The target is a methyltransferase domain-containing protein, possibly a single domain of it.

Target sequence: MVTLAPYVPSPPEVVKRMLTLARVGPNDVVYDLGCGDGRVLITAVRDFKARKAVGYEINKRLYETAVREVEKYGLTERIRIFNKDMFQADLSEATVIFLYLTTSANRKIRPKIEREALPGTRVVSHDFPVEGWRATLKENYRSREALYGHTIYLYTIPHAYTSERRGYGRGRIIRW

Starting binder sequence: SYLELFDDFMELGIKAARQMKTEADRDAILDEFVSIFLEQAGPDGSVSKDELMERARRLAASQ

In silico complex, binder last:
């Protein structure tokens, strides 16, 4: 049974900050699992010059919006969006993976990322940690336009899988 | 379940609400997220918006 989760978009300034912290550039293949209206993918390619971006969005209306936005910006050669469950993604091509999911959803996708993502892949999660992973960076961010602050978690594969010094599995900020 | 889905979604609303300084502002943020949930996930005929708001307030207080 597929249950549609409610959607709240990442503010544009948070999107840019996440892409900056992940150091997205011309050699990157960016995946967004639950890409919504496609804003992360479009910003990654247009503003950060990512080589390629791939989105998964199960909600058909959001998927159709994202496709129209990609077409509007003339980015169809570099951005591919699938109206599919994110569990159907092949993550082995990704160099950067974006998540704006709940803690529960992050827990469910974690084993898939661990199986499929190659060493050196960066994972960026908006607001919610991937429990049991050690963050390379955790940043609290509040723009002038935001109603409330946001947390950005940056992970690097496979460093994220290493236990904390005390073995509790909590992330801590580490320079990348 | 419906309430498990609600609690999971409300992680974001609670995080936002805890950044508010007044009870009125916290309630306004929670109301916004409860309304988003109801609009997108649809109602469960056995749970009212008022009950969801009370649940959201309890979740915010317990964290």
């Amino acid at each position: 049974m597929v249950t549609l989760a409610p959607y709240v978009p990442s503010p544009p300034e948070v999107v840019k900050r996440m892409l900056t912290l992940a150091r997205v550039g011309p050699n990157d293949v960016v995946y967004d699992l639950g890409c919504g209206d496609g804003r992360v993918l479009i910003t990654a390619v247009r503003d950060f010059k990512a080589r390629k971006a791939v989105g998964y969005e199960i909600n058909k209306r959001l998927y159709e919006t994202a496709v129209r936005e990609v077409e509007k910006y003339g980015l169809t050669e570099r951005i591919r969006i699938f109206n599919k469950d994110m569990f159907q993604a092949d993550l082995s091509e990704a160099t950067v993976i974006f998540l704006y999911l709940t803690t529960s959803a992050n827990r469910k996708i974690r084993p898939k990322i661990e199986r499929e993502a190659l060493p050196g892949t960066r994972v960026v999660s908006h607001d919610f940690p991937v429990e049991g992973w050690r963050a390379t960076l955790k940043e609290n961010y509040r723009s002038r336009e935001a109603l409330y602050g946001h947390t950005i978690y940056l992970y690097t594969i496979p460093h994220a899988y290493t236990s904390e010094r005390r073995g509790y599995g909590r992330g801590r900020i580490i320079r990348w | 379940s419906y309430l498990e889905l609600f609690d999971d979604f409300m992680e974001l609303g609670i995080k936002a609400a805890r950044q508010m300084k007044t009870e009125a502002d916290r309630d306004a943020i929670l109301d916004e997220f409860v309304s988003i949930f109801l609009e997108q996930a649809g109602p469960d005929g056995s749970v009212s918006k008022d009950e969801l708001m009370e649940r959201a307030r309890r979740l915010a207080a317990s964290q």

All structures and effects on binding here are a prediction model's presumably reasonable guesses, not measurements.

The first candidate changes the binder's Leu5 to Met, Glu11 to Phe and Gln19 to Thr, and it ranks worse than the starting design. All three positions lie in the first helix. Neither sequence is placed reliably on the target, so contacts cannot explain the difference. The starting design remains the current lead.

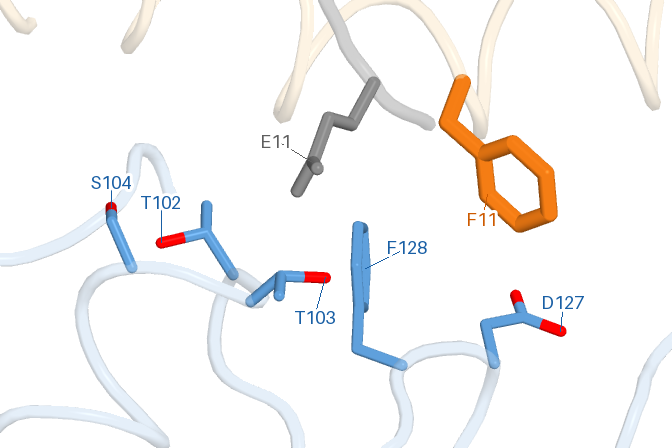
Glu11 to Phe near target Thr102, Thr103, Ser104, Asp127 and Phe128, with the old side chain gray, the new one orange and target residues blue. Here and below, any dashes link polar atoms that lie close in one sampled model; the text follows the consensus of the predictions, so the two can differ.

Leu12 to Ile and Ala16 to Pro, also in the first helix, together rank far better. The binder now has a defined position, with Ile12 against target Val8, Thr102 and Phe128, and Pro16 against target Tyr148. Branched isoleucine plausibly suits that largely nonpolar patch, and proline, though it often bends a helix, offers a ring that sits well on aromatics. Neither can be credited separately. This candidate becomes the current lead.

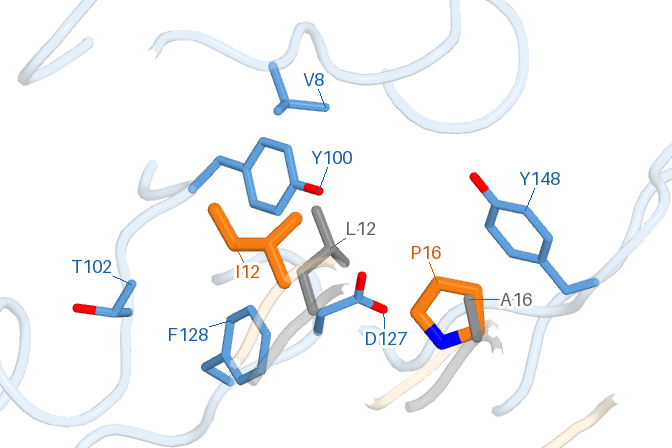
Leu12 to Ile and Ala16 to Pro, with target Val8, Tyr100, Thr102, Asp127, Phe128 and Tyr148.

Gln40 to Arg, in the binder's second helix, is computed to be unfavorable. Glutamine rests against target Pro6 and Tyr7 and hydrogen-bonds to the Tyr7 backbone. Arginine keeps that bond and the Pro6 contact but gives up the packing with Tyr7, while binder Phe9 gains target Ala5. The longer, charged side chain may fit this loop less closely, and Gln40 stays.

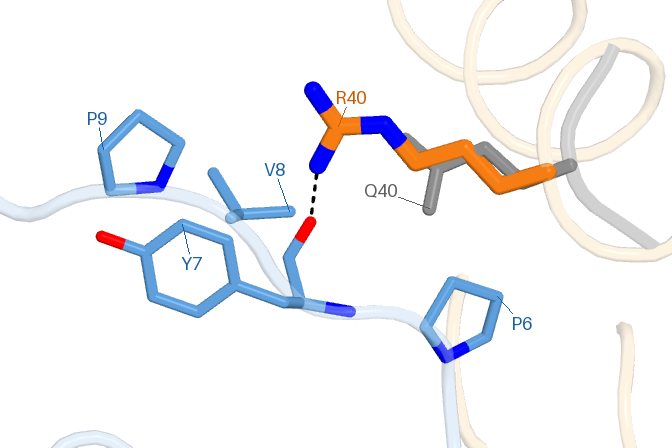
Gln40 to Arg beside target Pro6, Tyr7, Val8 and Pro9.

With Met20 to Ala, the candidate ranks far worse. Methionine reaches from the loop after the binder's first helix to target Tyr148, whereas the alanine variant has no dependable placement. A lone methyl group is probably too short to cover the tyrosine ring. The current lead is unchanged.

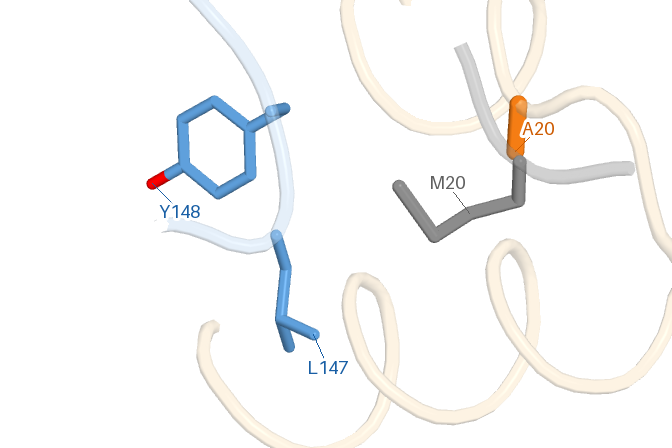
Met20 to Ala, with target Leu147 and Tyr148.

Combining Met20 to Gln, Ile36 to Leu and Phe37 to Leu is computed to be strongly unfavorable. In the current lead, Met20 meets target Tyr148, while in the second helix Ile36 grazes target Pro6 and Tyr7 and Phe37 lies against Pro6. The candidate's position becomes uncertain. Added polarity at 20, altered branching at 36 or the missing ring at 37 could each contribute, and none is kept.

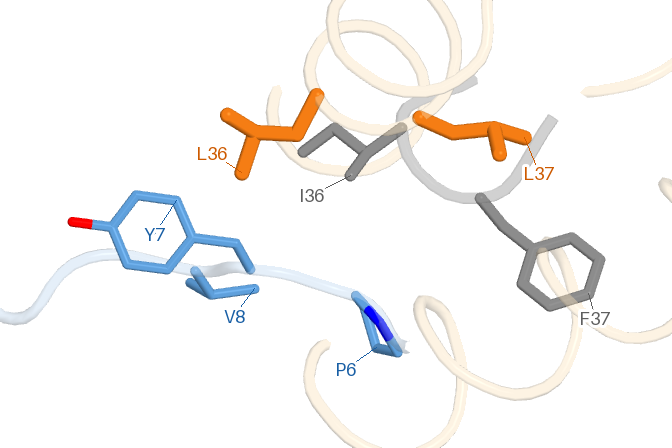
Ile36 to Leu and Phe37 to Leu near target Pro6, Tyr7 and Val8.

Glu11 to Gln, Gln19 to Gly and Ile36 to Arg also rank far worse as a set. Glu11 hydrogen-bonds to both the side chain and backbone of target Thr103 and lies against Thr103 and Phe128. Gln19 contacts target Tyr148 and Gly149, bonding to the Gly149 backbone. The candidate removes one charge, deletes a side chain and puts another charge at the lightly engaged position 36. With no reliable binding arrangement left, the causes cannot be separated, and the set is dropped.

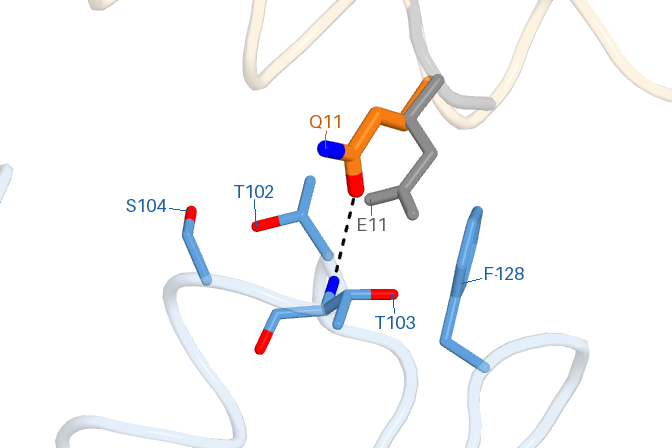
Glu11 to Gln, with target Thr102, Thr103, Ser104 and Phe128.

Lys15 to Phe, in the first helix, ranks better. Lysine lies against target Asp127 and hydrogen-bonds to target Thr151. Phenylalanine gives up that bond, keeps Asp127 and adds target Phe128 and His150. A broad ring among these aromatic neighbors appears to be worth more than the polar contact. Phe15 joins the current lead.

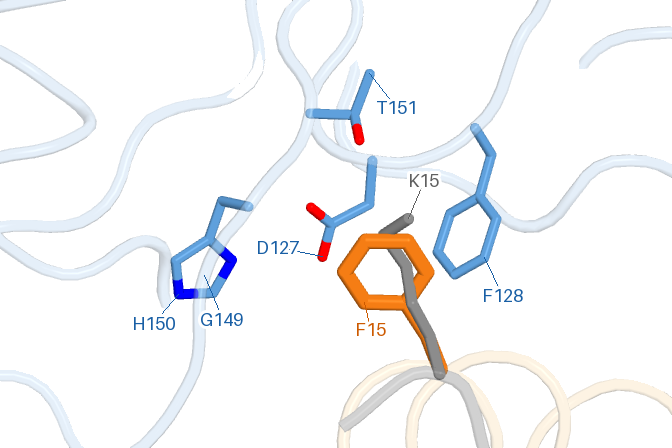
Lys15 to Phe among target Asp127, Phe128, Gly149, His150 and Thr151.

Met20 to Lys leaves the ranking about level. In place of methionine's contact with target Tyr148, lysine hydrogen-bonds to the backbone of target Leu147, but it also comes close to the positive charge of target Arg142. Binder Gln19 loses its own Tyr148 contact. The new bond may roughly offset these costs, and Met20 is retained.

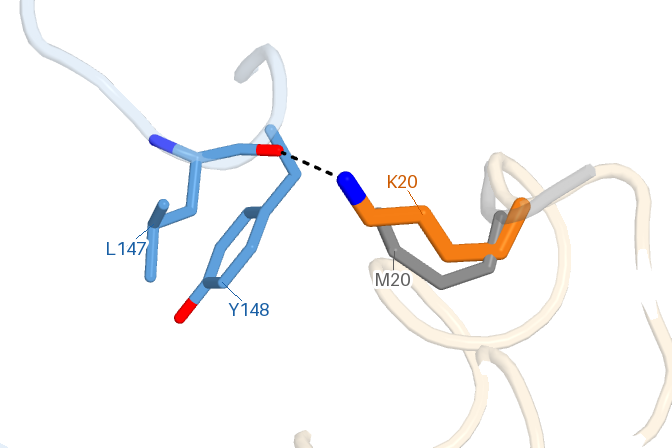
Met20 to Lys beside target Leu147 and Tyr148.

For Ile36 to Ser, the computed effect is strongly unfavorable. Isoleucine only brushes target Tyr7 and Val8, yet with serine the model cannot settle on a placement. So light a contact hardly explains so large a drop. The nonpolar bulk may also support the binder's own fold, and serine is a weaker helix former. Ile36 stays.

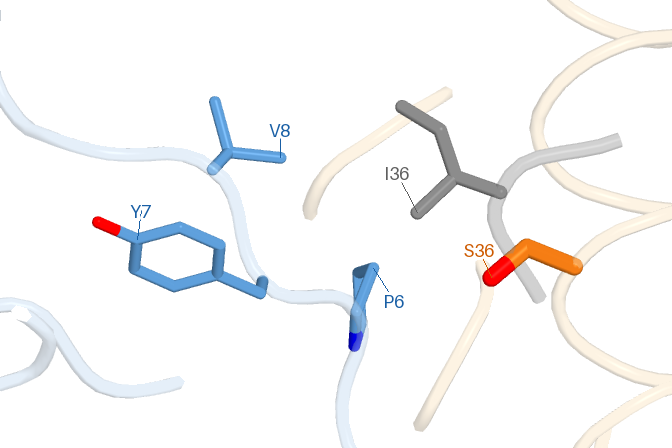
Ile36 to Ser, with target Pro6, Tyr7 and Val8.

Met20 to Leu ranks about the same as the current lead. Leucine makes glancing contact with target Leu147 and Tyr148, where methionine rests on Tyr148 alone. Together with the alanine and lysine results, this suggests that the position needs enough length to reach the target loop, with some freedom in chemistry. The substitution is not adopted here.

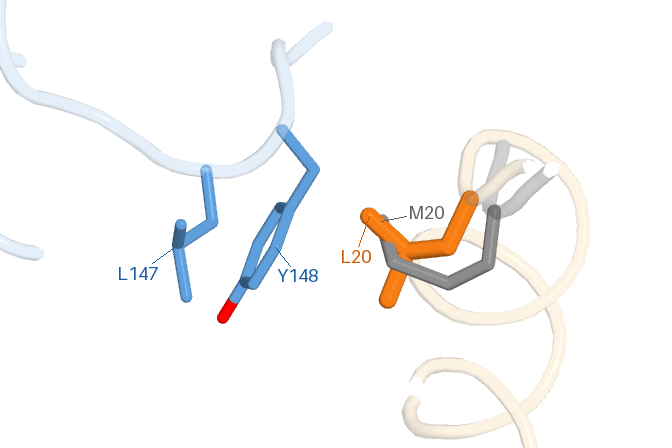
Met20 to Leu next to target Leu147 and Tyr148.

Changing Phe15 to Ile makes the candidate rank far worse. Isoleucine still meets target Asp127 and Phe128 but no longer reaches His150, and binder Glu11 loses its packing against target Thr103. Hydrophobicity alone seems insufficient, and the reach and flat face of the ring probably matter. The current lead keeps Phe15.

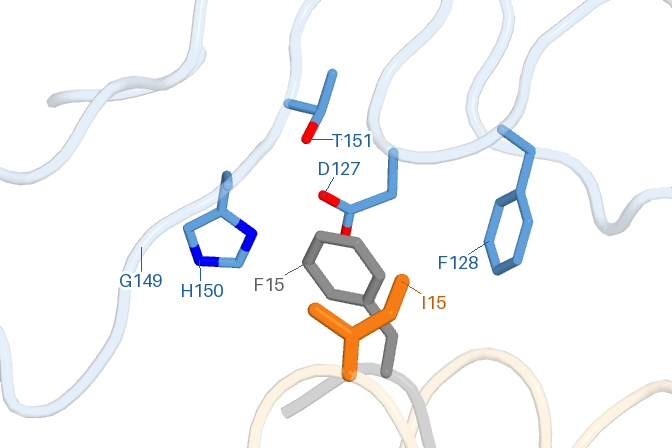
Phe15 to Ile among target Asp127, Phe128, Gly149, His150 and Thr151.

Glu11 to Arg is computed to be highly unfavorable. Glutamate's hydrogen bonds with target Thr103 and its contact with target Phe128 give way to an unresolved binding position. Thr103 lies at the start of a target helix, where exposed backbone NH groups typically welcome a negative acceptor. Arginine, a positive donor, likely cannot fill that role, so Glu11 remains.

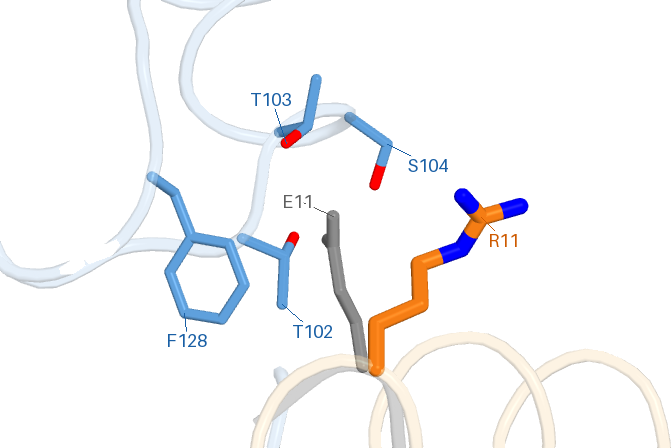
Glu11 to Arg, with target Thr102, Thr103, Ser104 and Phe128.

A candidate carrying Phe9 to Lys, Phe33 to Met and Phe37 to His ranks far worse. These binder rings, from the first and second helices, cover the target's N-terminal loop: Phe9 meets Pro6 and Val8, Phe33 meets Val8, and Phe37 meets Pro6. Replacing all three leaves the placement uncertain, plausibly because much of that nonpolar cover is gone. Their separate effects are unknown, and none is carried forward.

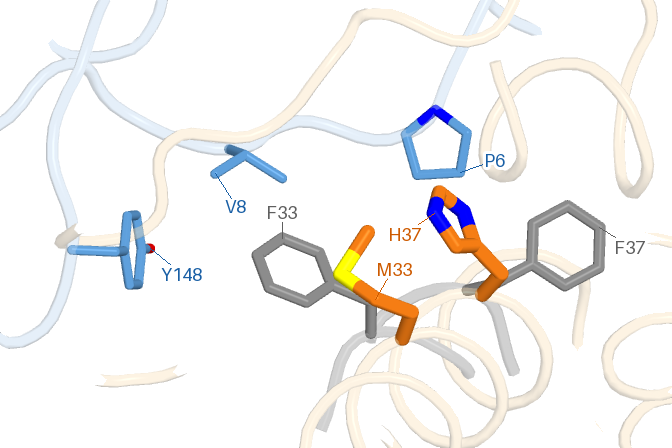
Phe33 to Met and Phe37 to His, laid onto the earlier design's pose, with target Pro6, Val8 and Tyr148.

Leu5 to Ile, Phe9 to Gln and Gln40 to Ile are together computed to be very unfavorable. In the current lead, Leu5 touches target Ala5, Phe9 covers target Pro6 and Val8, and Gln40 bonds to the target Tyr7 backbone. The candidate has no trustworthy position. Glutamine is a polar replacement for a ring, and the isoleucine side chain cannot hydrogen-bond, so either could be costly. The set is discarded.

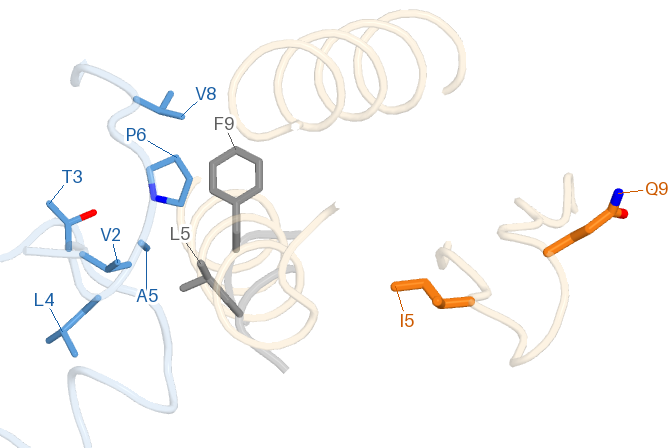
Leu5 to Ile and Phe9 to Gln, laid onto the earlier design's pose, with target Val2 through Pro6 and Val8.

Ala60 to Leu, in the binder's third helix, ranks better. Neither residue makes lasting contact with the target, so the interface does not explain the gain. Leucine might improve packing within the binder. It is carried into the current lead.

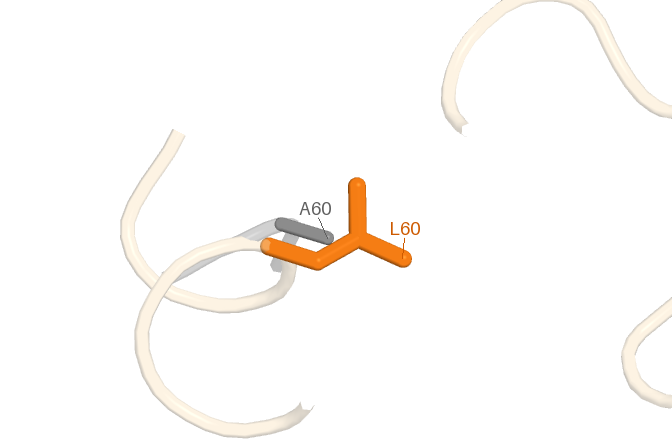
Ala60 to Leu, with no target residue close enough to be drawn.

Met20 to Leu, Phe33 to His and Ser62 to Ala are jointly computed to be favorable. Leu20 now rests against target Leu147 as well as Tyr148, and His33 keeps a ring on target Val8. Position 62, in the third helix, has no persistent target contact before or after. Binder Ile12 gains target Tyr100, and binder Ile36 settles against Val8. Leu20 alone was neutral in an earlier lead, so the gain cannot be assigned to one substitution. All three are kept.

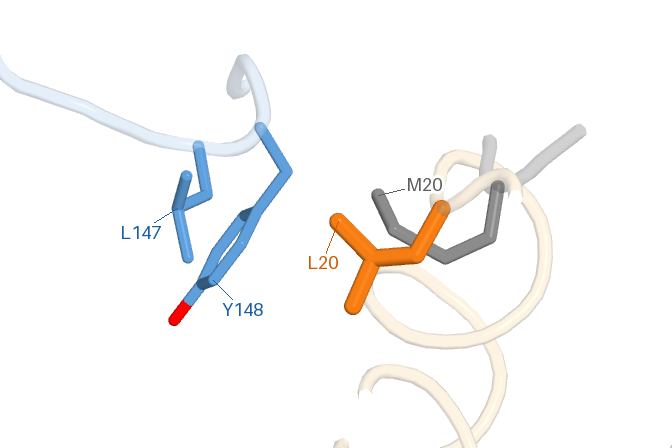
Met20 to Leu, with target Leu147 and Tyr148.

This candidate is the best overall, ranking far better than the start, with a confidently predicted interface. It carries Ile12, Phe15, Pro16, Leu20, His33, Leu60 and Ala62.

Final binder sequence: SYLELFDDFMEIGIFPARQLKTEADRDAILDEHVSIFLEQAGPDGSVSKDELMERARRLLAAQ

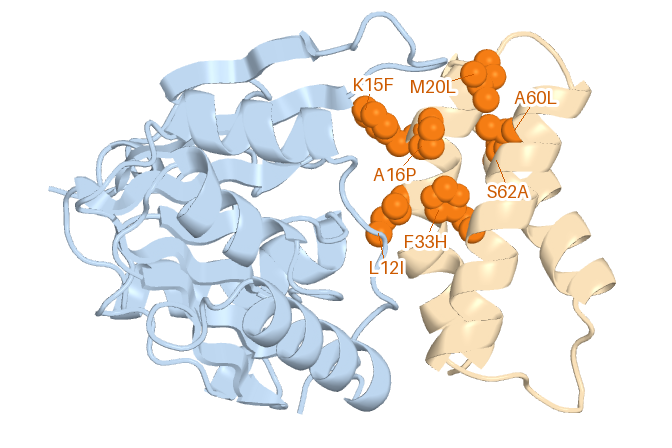
The whole final complex, with the target pale blue, the binder pale orange and side chains that differ from the start as orange spheres.

Along the binder's first helix, the predictions favor branched, nonpolar Ile12 against target Val8, Tyr100, Thr102 and Phe128, introduced together with Pro16 against target Tyr148. Position 15 does best with an aromatic ring spanning target Asp127, Phe128 and His150. Polar anchors flank these residues: Asp8 bonds to target Thr102, Glu11 to target Thr103 and Gln19 to the target Gly149 backbone. Position 20 suits a sizable side chain, such as leucine or methionine, near target Leu147 and Tyr148.

Over the target's N-terminal loop, the favored design keeps rings at binder positions 9, 33 and 37, nonpolar bulk at 36, and Gln40 bonded to the target Tyr7 backbone. Binder Leu5 touches target Thr3, and binder Glu39 forms a salt bridge with target Arg61, though Glu39 and Asp8 are never varied. The predictions argue against arginine at 11 or 40, isoleucine at 15, small residues at 20 or 36, and replacing the three phenylalanines over that loop at once.